# Side-chain edits in a minibinder against a Fusobacterium sigma-70 region 4 protein

A lone tryptophan, set in a helical surface rich in lysine and arginine, marks the site studied here. The target is an RNA polymerase sigma-70 region 4 domain-containing protein from Fusobacterium, and the binder is an 82-residue miniprotein that faces it with four strands. All structures and outcomes are computational predictions, not measurements.

Target sequence: MTKKEYLKKGYRINLEIETKKEVLEELKSNLDGLQAIKLSENVQGGPIKDDSEVVNKMNKIIEMEKDLNELCNFQIKLSGAIDKLENTNERAVLRLRYILNQTWEEIAEKMGYSLRQVTRIHGEALKSFKLCP

Starting binder sequence: SDRYMEFPYEVEDENGTYYSLDLTYDKETQNLVIGVYSEKDGETEYYILHVLYDPETGEAIYEAPEEIKPHVEEAIKQMFAQ

Folding the sequences together gives this model.
Amino acid sequence: MTKKEYLKKGYRINLEIETKKEVLEELKSNLDGLQAIKLSENVQGGPIKDDSEVVNKMNKIIEMEKDLNELCNFQIKLSGAIDKLENTNERAVLRLRYILNQTWEEIAEKMGYSLRQVTRIHGEALKSFKLCP
Amino acid sequence: SDRYMEFPYEVEDENGTYYSLDLTYDKETQNLVIGVYSEKDGETEYYILHVLYDPETGEAIYEAPEEIKPHVEEAIKQMFAQ
């Protein structure tokens, strides 16, 4: 895997983390509602129905929590690898581009540099970046 | 804003060299800045191309290594096809 390919895996990972969090919250809310309905049926003296739907949803939630944790761990590793660059501008360009998903023009505007200077700093950052911490 | 266009372009050529081009076009100045990343057999290279490009005529004025020119031309073609 090239340095550029590794950095690009971080691209939009924030969006994926945030959307998975929202889906996970919705699934947990639906599970709480389902469990409340089953408790109401028990209090009314009806037989306890098959719990396979509850178990299936619990298993889905567990799998999504595992996937979310793996995404967060990757982002932490990527951020740590960027932090190892000694040059402040190089760290800023890589973080703004590959973690915060900024366009080159947005990065240039935010840092107060020309587009050409941001592109140069990006190239120097790629040379400095190490895949293995 | 509407002033700048971005276009990513990637290709692996027949010699096994991976290229990743980051194209940014300034509509006001007609300057196209291309960050060229290449990797072959663990060796990496990065350089910047400065292209003056007129989308109305299709004329591009620049200097570049010969090996990248077909990829630059294809990237520009795709960038301005939409």
């Amino acid at each position: 895997m090239t340095k550029k390919e590794y950095l690009k895996k971080g691209y939009r990972i924030n969006l994926e983390i945030e959307t998975k969090k929202e889906v996970l919250e919705e699934l947990k809310s639906n599970l709480d509602g389902l469990q409340a309905i089953k408790l109401s049926e028990n209090v009314q003296g009806g037989p306890i129905k098959d719990d396979s739907e509850v178990v299936n949803k619990m298993n889905k939630i567990i799998e999504m929590e595992k996937d979310l944790n793996e995404l967060c761990n990757f982002q932490i590793k990527l951020s740590g690898a960027i932090d190892k660059l000694e040059n402040t501008n190089e760290r800023a360009v890589l973080r703004l581009r590959y973690i915060l998903n900024q366009t080159w023009e947005e990065i240039a505007e935010k840092m107060g540099y020309s587009l050409r200077q941001v592109t140069r700093i990006h190239g120097e950052a790629l040379k400095s970046f190490k895949l293995c911490p | 804003s509407d002033r700048y266009m971005e276009f990513p372009y990637e290709v692996e050529d027949e010699n096994g060299t991976y290229y990743s081009l980051d194209l940014t076009y300034d509509k006001e100045t007609q300057n196209l800045v291309i960050g060229v990343y290449s990797e072959k057999d663990g060796e990496t290279e990065y350089y910047i191309l400065h292209v003056l490009y007129d989308p109305e005529t299709g004329e591009a004025i620049y200097e570049a290594p010969e090996e990248i020119k077909p990829h630059v031309e294809e990237a520009i073609k795709q960038m301005f096809a939409q």

Each trial edits the incumbent, meaning the best binder design so far, and is compared with it.

Trial 1. Asparagine in place of Tyr46, on the binder's fourth strand, is predicted to impair binding. The tyrosine lies against target Gly123 and Leu126 and hydrogen-bonds to the backbone of Thr119. The variant cannot be placed reliably, so its contacts are unknown, but a small polar amide may suit this nonpolar patch poorly. The starting design remains the incumbent.

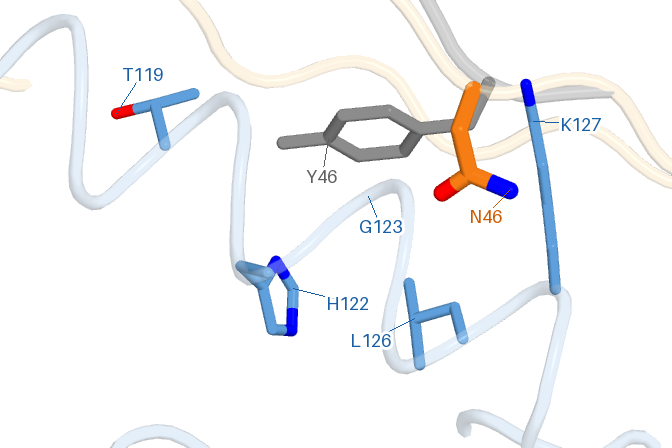
Asparagine (orange) in place of Tyr46 (gray), overlaid on the incumbent's pose, with target Thr119, Gly123 and Leu126 in blue. Only one of the repeated predictions is pictured each time, with dashes for its possible hydrogen bonds; a bond that most other predictions lack is treated as absent in the text.

Trial 2. Tyrosine in place of Glu12 on the first strand, together with leucine in place of Thr44 on the fourth, is predicted to improve binding. Neither original residue keeps steady contact with the target. Tyr12 now rests against target Glu5 and hydrogen-bonds to it, while Leu44 meets target Lys3 and Lys127, plausibly along their hydrocarbon stems. Binder Tyr18 also gains contact with target Lys4, and binder Glu39 bonds to the backbone of Lys3. This trial cannot apportion the credit, and both edits are carried forward.

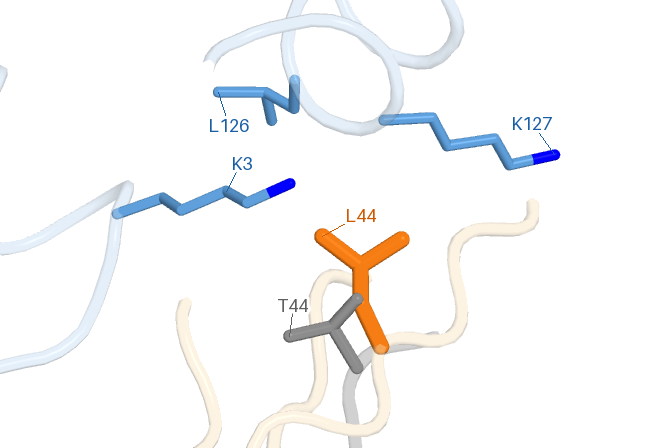
Leucine in place of Thr44, with target Lys3, Leu126 and Lys127.

Trial 3. Threonine in place of Glu39 on the third strand, combined with methionine in place of Tyr46, is computed to be strongly unfavorable. In the incumbent, Glu39 touches target Thr2 and bonds to the backbone of Lys3, while Tyr46 covers target Thr119, Gly123 and Leu126. Threonine may lack the glutamate's reach, but with paired edits and no dependable model of the complex, neither can be singled out. Both are dropped.

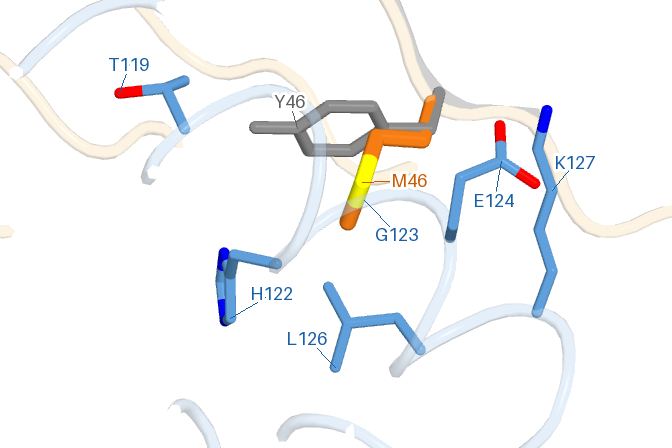
Methionine in place of Tyr46, overlaid on the incumbent's pose, with target Thr119, Gly123 and Leu126.

Trial 4. On the second strand, tyrosine in place of Asp22 is expected to hurt badly. The aspartate forms a salt bridge with target Lys4 and sits against Trp104. How the variant would dock is uncertain, although a neutral ring cannot preserve the charge pair and may be too bulky beside the tryptophan. Asp22 stays.

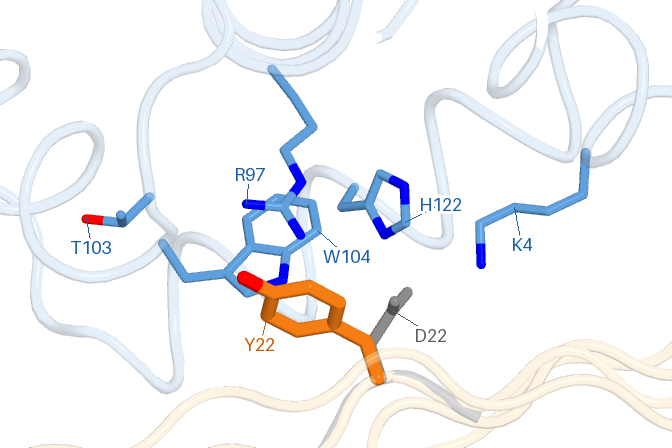
Tyrosine in place of Asp22, overlaid on the incumbent's pose, with target Lys4 and Trp104.

Trial 5. Glutamate in place of Tyr18, also on the second strand, is predicted to be highly deleterious. The tyrosine spans target Thr2, Lys4 and Glu5, whereas the variant yields no trustworthy arrangement. A likely explanation is that the edit removes a broad packing surface while bringing a negative charge near Glu5. The incumbent stands.

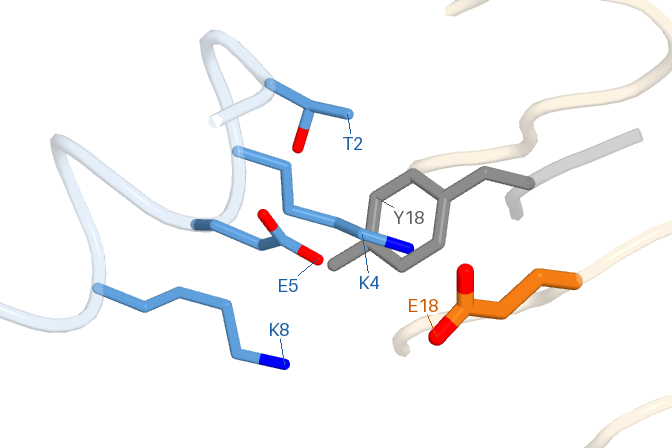
Glutamate in place of Tyr18, with target Thr2, Lys4, Glu5 and Lys8.

Trial 6. Glutamate in place of Pro8, on the first strand, is predicted to improve binding greatly. The proline has no lasting contact with the target. The glutamate forms salt bridges with target Lys8 and Arg97, and both touches and hydrogen-bonds to target Tyr11. Its carboxylate appears well matched to this basic cluster, and removing proline may also favor a more regular strand. The variant becomes the incumbent.

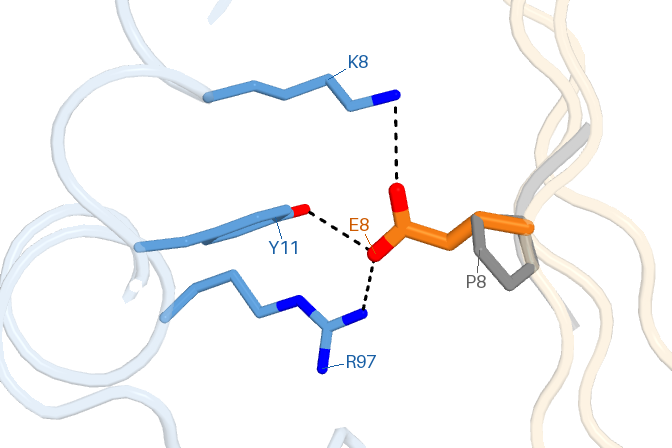
Glutamate in place of Pro8, with target Lys8, Tyr11 and Arg97.

Trial 7. Arginine in place of Glu6, on the same strand, is computed to be very unfavorable. The glutamate pairs with target Arg97, nestles against Thr103 and Trp104, and hydrogen-bonds to the Trp104 backbone. Of these partners arginine retains only Thr103, and binder Tyr18 loses contact with target Lys4. A new salt bridge from the arginine to target Glu105 evidently does not compensate, and the edit is discarded.

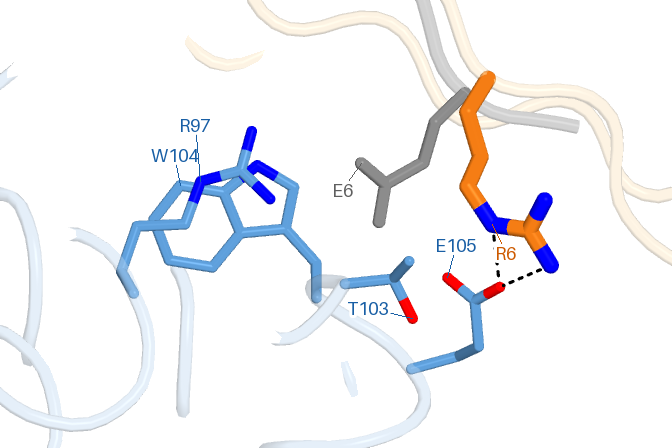
Arginine in place of Glu6, with target Arg97, Thr103, Trp104 and Glu105.

Trial 8. Tyrosine in place of Glu6 is predicted to impair binding severely. The ring touches target Thr103 without engaging Arg97 or Trp104, and binder Thr24 parts from target Leu115. Since tyrosine is uncharged, the penalty at this position seems to reflect the loss of the glutamate's interactions, beyond any effect of reversing the charge. Glu6 is retained.

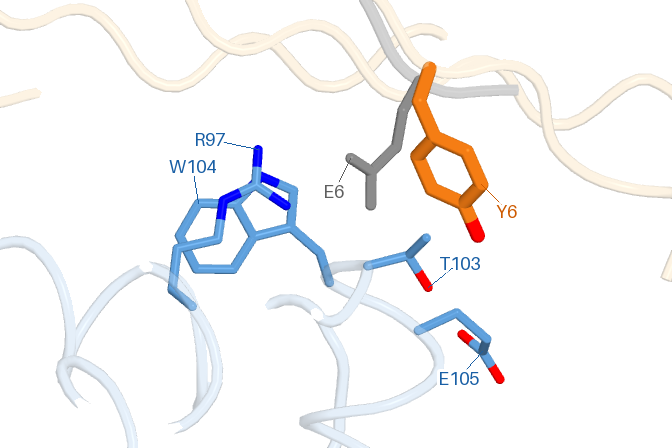
Tyrosine in place of Glu6, with target Arg97, Thr103 and Trp104.

Trial 9. Lysine in place of Tyr12 is predicted to be neutral. The hydrogen bond and packing with target Glu5 disappear, and the lysine finds no steady partner despite its complementary charge. The tyrosine's contacts therefore look dispensable, which suggests that Leu44, or simply removing Glu12, matters more in trial 2. The incumbent keeps Tyr12.

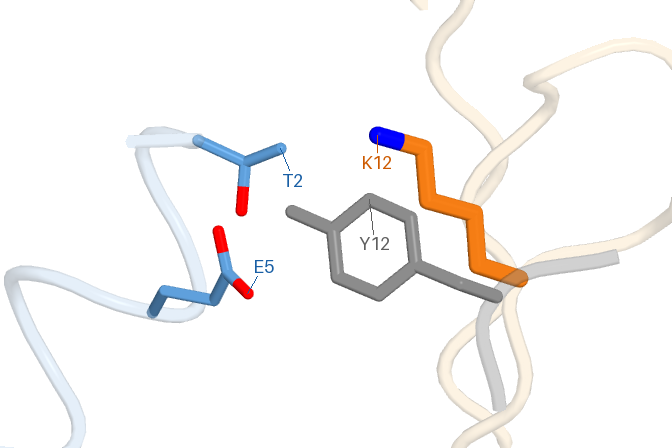
Lysine in place of Tyr12, with target Thr2 and Glu5.

Trial 10. Arginine in place of Tyr4 and tryptophan in place of Glu6, both on the first strand, are together expected to hurt substantially. Arg4 preserves the tyrosine's contact with target Glu105 and adds a salt bridge to it. Trp6 leans on target Thr103 but gives up Arg97 and Trp104. Hydrogen bonds from binder Glu8 to target Tyr11 and from binder Tyr37 to the target's Lys3 backbone also vanish. Losing Glu6 probably contributes, though the effects are not separated here. Neither edit is kept.

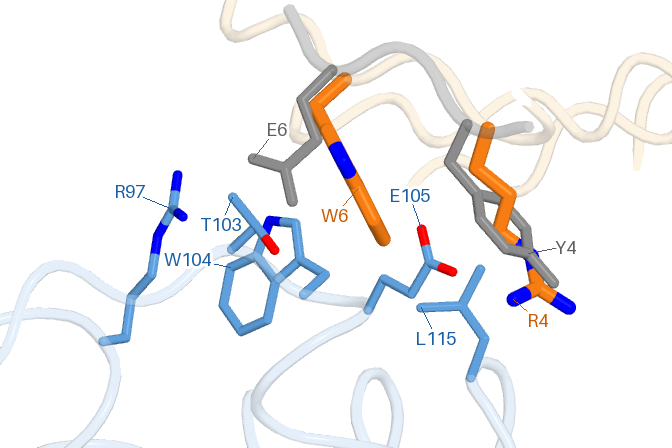
Arginine in place of Tyr4 and tryptophan in place of Glu6, with target Arg97, Thr103, Trp104, Glu105 and Leu115.

Trial 11. Histidine in place of Glu6 is predicted to be deleterious. It touches target Thr103 but reproduces neither the salt bridge to Arg97 nor the backbone bond to Trp104. Although binder Tyr46 gains a hydrogen bond to target His122, a polar, mostly neutral ring appears to be a poor substitute for the carboxylate. The incumbent is unchanged.

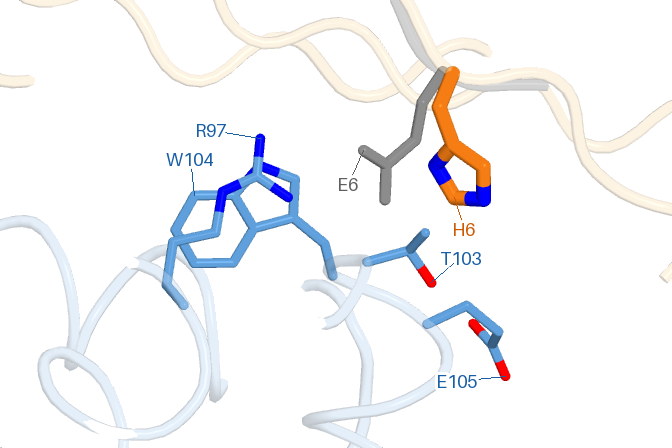
Histidine in place of Glu6, with target Arg97, Thr103 and Trp104.

Trial 12. Tyrosine in place of His50, on the fourth strand, is expected to make little difference. Either ring lies against target Arg116, so the edit seems to exchange one flat surface for another without adding an interaction. His50 remains.

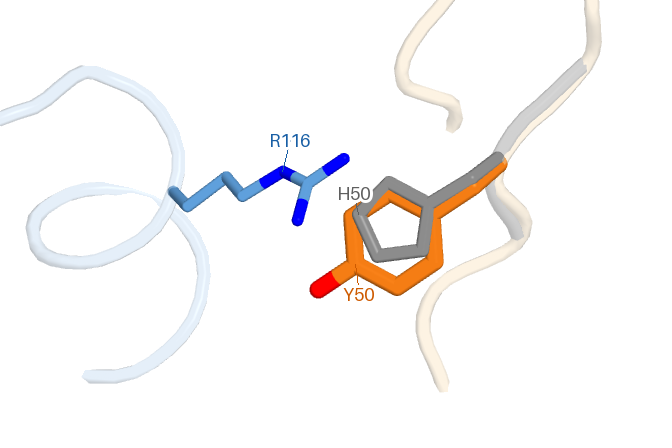
Tyrosine in place of His50, with target Arg116.

Trial 13. On the third strand, threonine in place of Val33 is computed to be neutral. Valine only grazes target Leu115 and Thr119, and the similarly shaped threonine just brushes Thr119. Elsewhere, binder Ser1 and Tyr4 gain contacts with target Glu105 and Leu115, respectively, while binder Thr24, Ile48 and His50 lose packing. These shifts may offset one another, and the edit is not adopted.

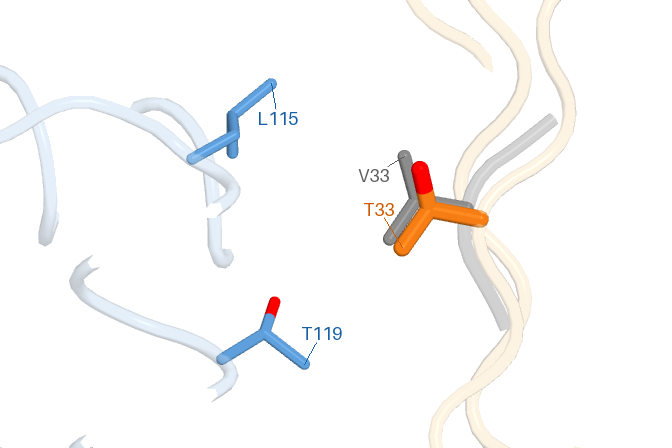
Threonine in place of Val33, with target Leu115 and Thr119.

Trial 14. Valine in place of Tyr46 is predicted to be beneficial. It gives up the tyrosine's contacts with target Thr119 and Leu126 and settles against Gly123 and Lys127. Binder Tyr37 trades hydrogen bonds to the target backbone at Lys3 and Lys4 for a bond to His122, while binder Tyr4 gains packing with target Leu115, and binder Ser20 with target Lys4. Given the asparagine result, smaller size alone seems insufficient: the flat helix surface at Gly123 may prefer a side chain that is both compact and nonpolar. Val46 is carried forward.

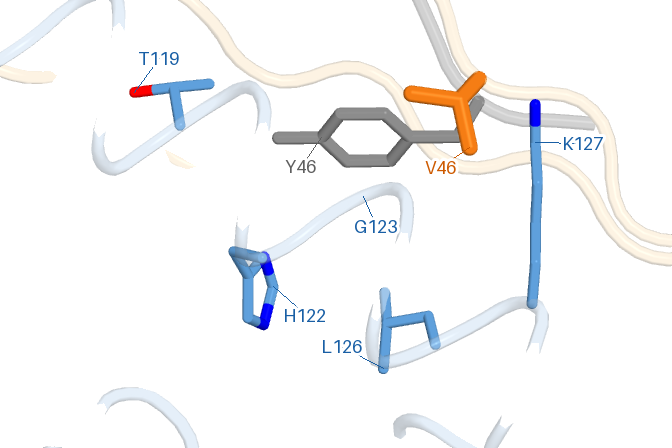
Valine in place of Tyr46, with target Thr119, His122, Gly123, Leu126 and Lys127.

Trial 15. Glutamate in place of His50 is predicted to leave binding about the same. In this incumbent, the histidine both touches and hydrogen-bonds to target Arg116. Glutamate keeps the packing and forms a salt bridge instead. The charge pair may gain little over the existing bond once the cost of shedding water is paid. The edit is set aside.

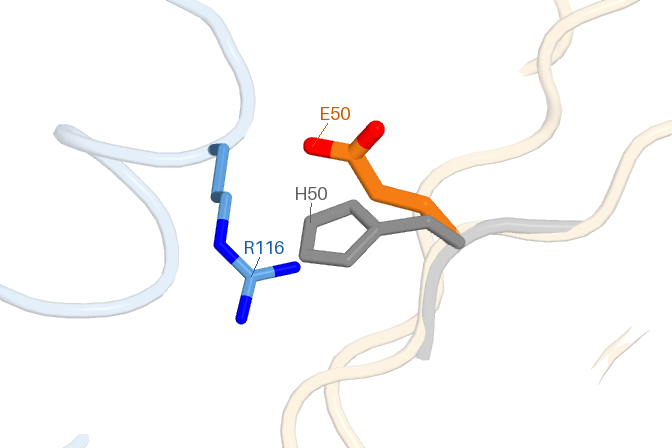
Glutamate in place of His50, with target Arg116.

Trial 16. Tryptophan in place of Glu6, this time alone, is computed to be unfavorable. The indole contacts target Thr103, the links to Arg97 and Trp104 are lost, and binder Tyr4 separates from target Leu115. Bulk again seems unable to replace the carboxylate. The penalty is milder than in trial 10, but the incumbent has changed, so the difference cannot be assigned to that trial's Arg4. Glu6 stays.

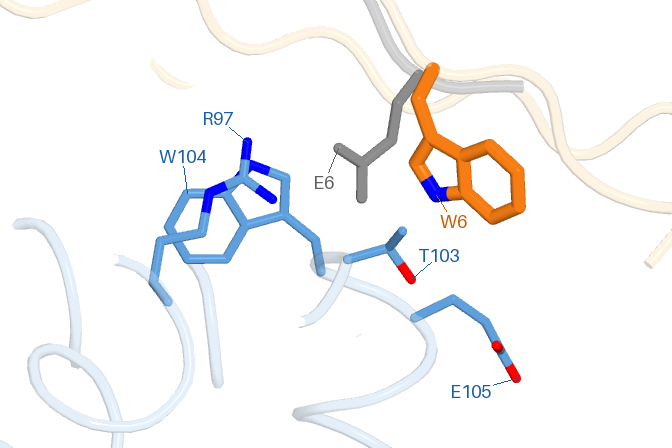
Tryptophan in place of Glu6, with target Arg97, Thr103 and Trp104.

Trial 17. Isoleucine in place of Val33 is expected neither to help nor to hurt. Both branched side chains rest on target Thr119, and the extra carbon finds no new partner. The incumbent retains valine.

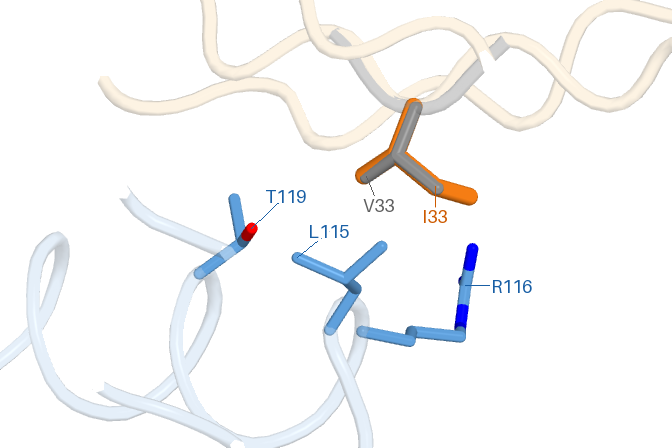
Isoleucine in place of Val33, with target Leu115, Arg116 and Thr119.

The best design of the series is the variant from trial 14, which is predicted to bind far better than the start. It carries glutamate in place of Pro8, tyrosine in place of Glu12, leucine in place of Thr44 and valine in place of Tyr46, and its interface is modelled with confidence.

Final binder sequence: SDRYMEFEYEVYDENGTYYSLDLTYDKETQNLVIGVYSEKDGELEVYILHVLYDPETGEAIYEAPEEIKPHVEEAIKQMFAQ

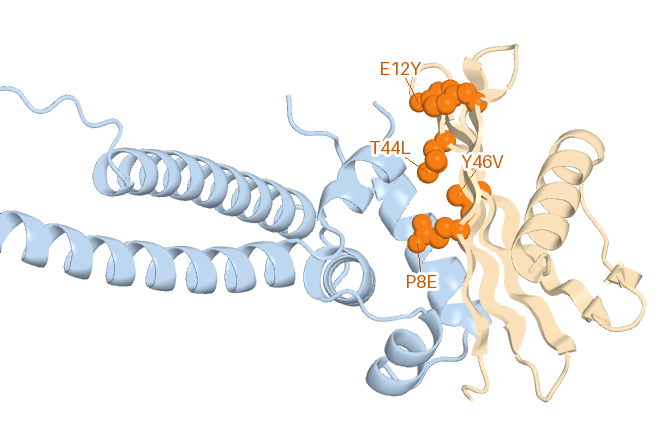
The final complex, with the target pale blue, the binder pale orange and the side chains that differ from the start as orange spheres.

Against this target, the predictions favor well-placed acidic side chains. Binder Glu6 links target Arg97 with the Trp104 backbone, binder Glu8 engages target Lys8, Tyr11 and Arg97, and binder Asp22 pairs with target Lys4. Each combines a salt bridge with packing, and the glutamates add hydrogen bonds. A new charge pair is not always enough, as glutamate at binder position 50 shows.

Around these acids, the predictions favor tyrosine at binder position 18, over target Thr2 and Glu5, and a compact nonpolar valine at position 46, over target Gly123. Leucine at position 44 fits beside target Leu126 and Lys127, though its contribution is not isolated. Binder positions 12, 33 and 50 tolerate the single edits tried. The edits to avoid are basic or aromatic residues at position 6, a return to proline at 8, glutamate at 18, tyrosine at 22, asparagine at 46, and the combination of threonine at 39 with methionine at 46.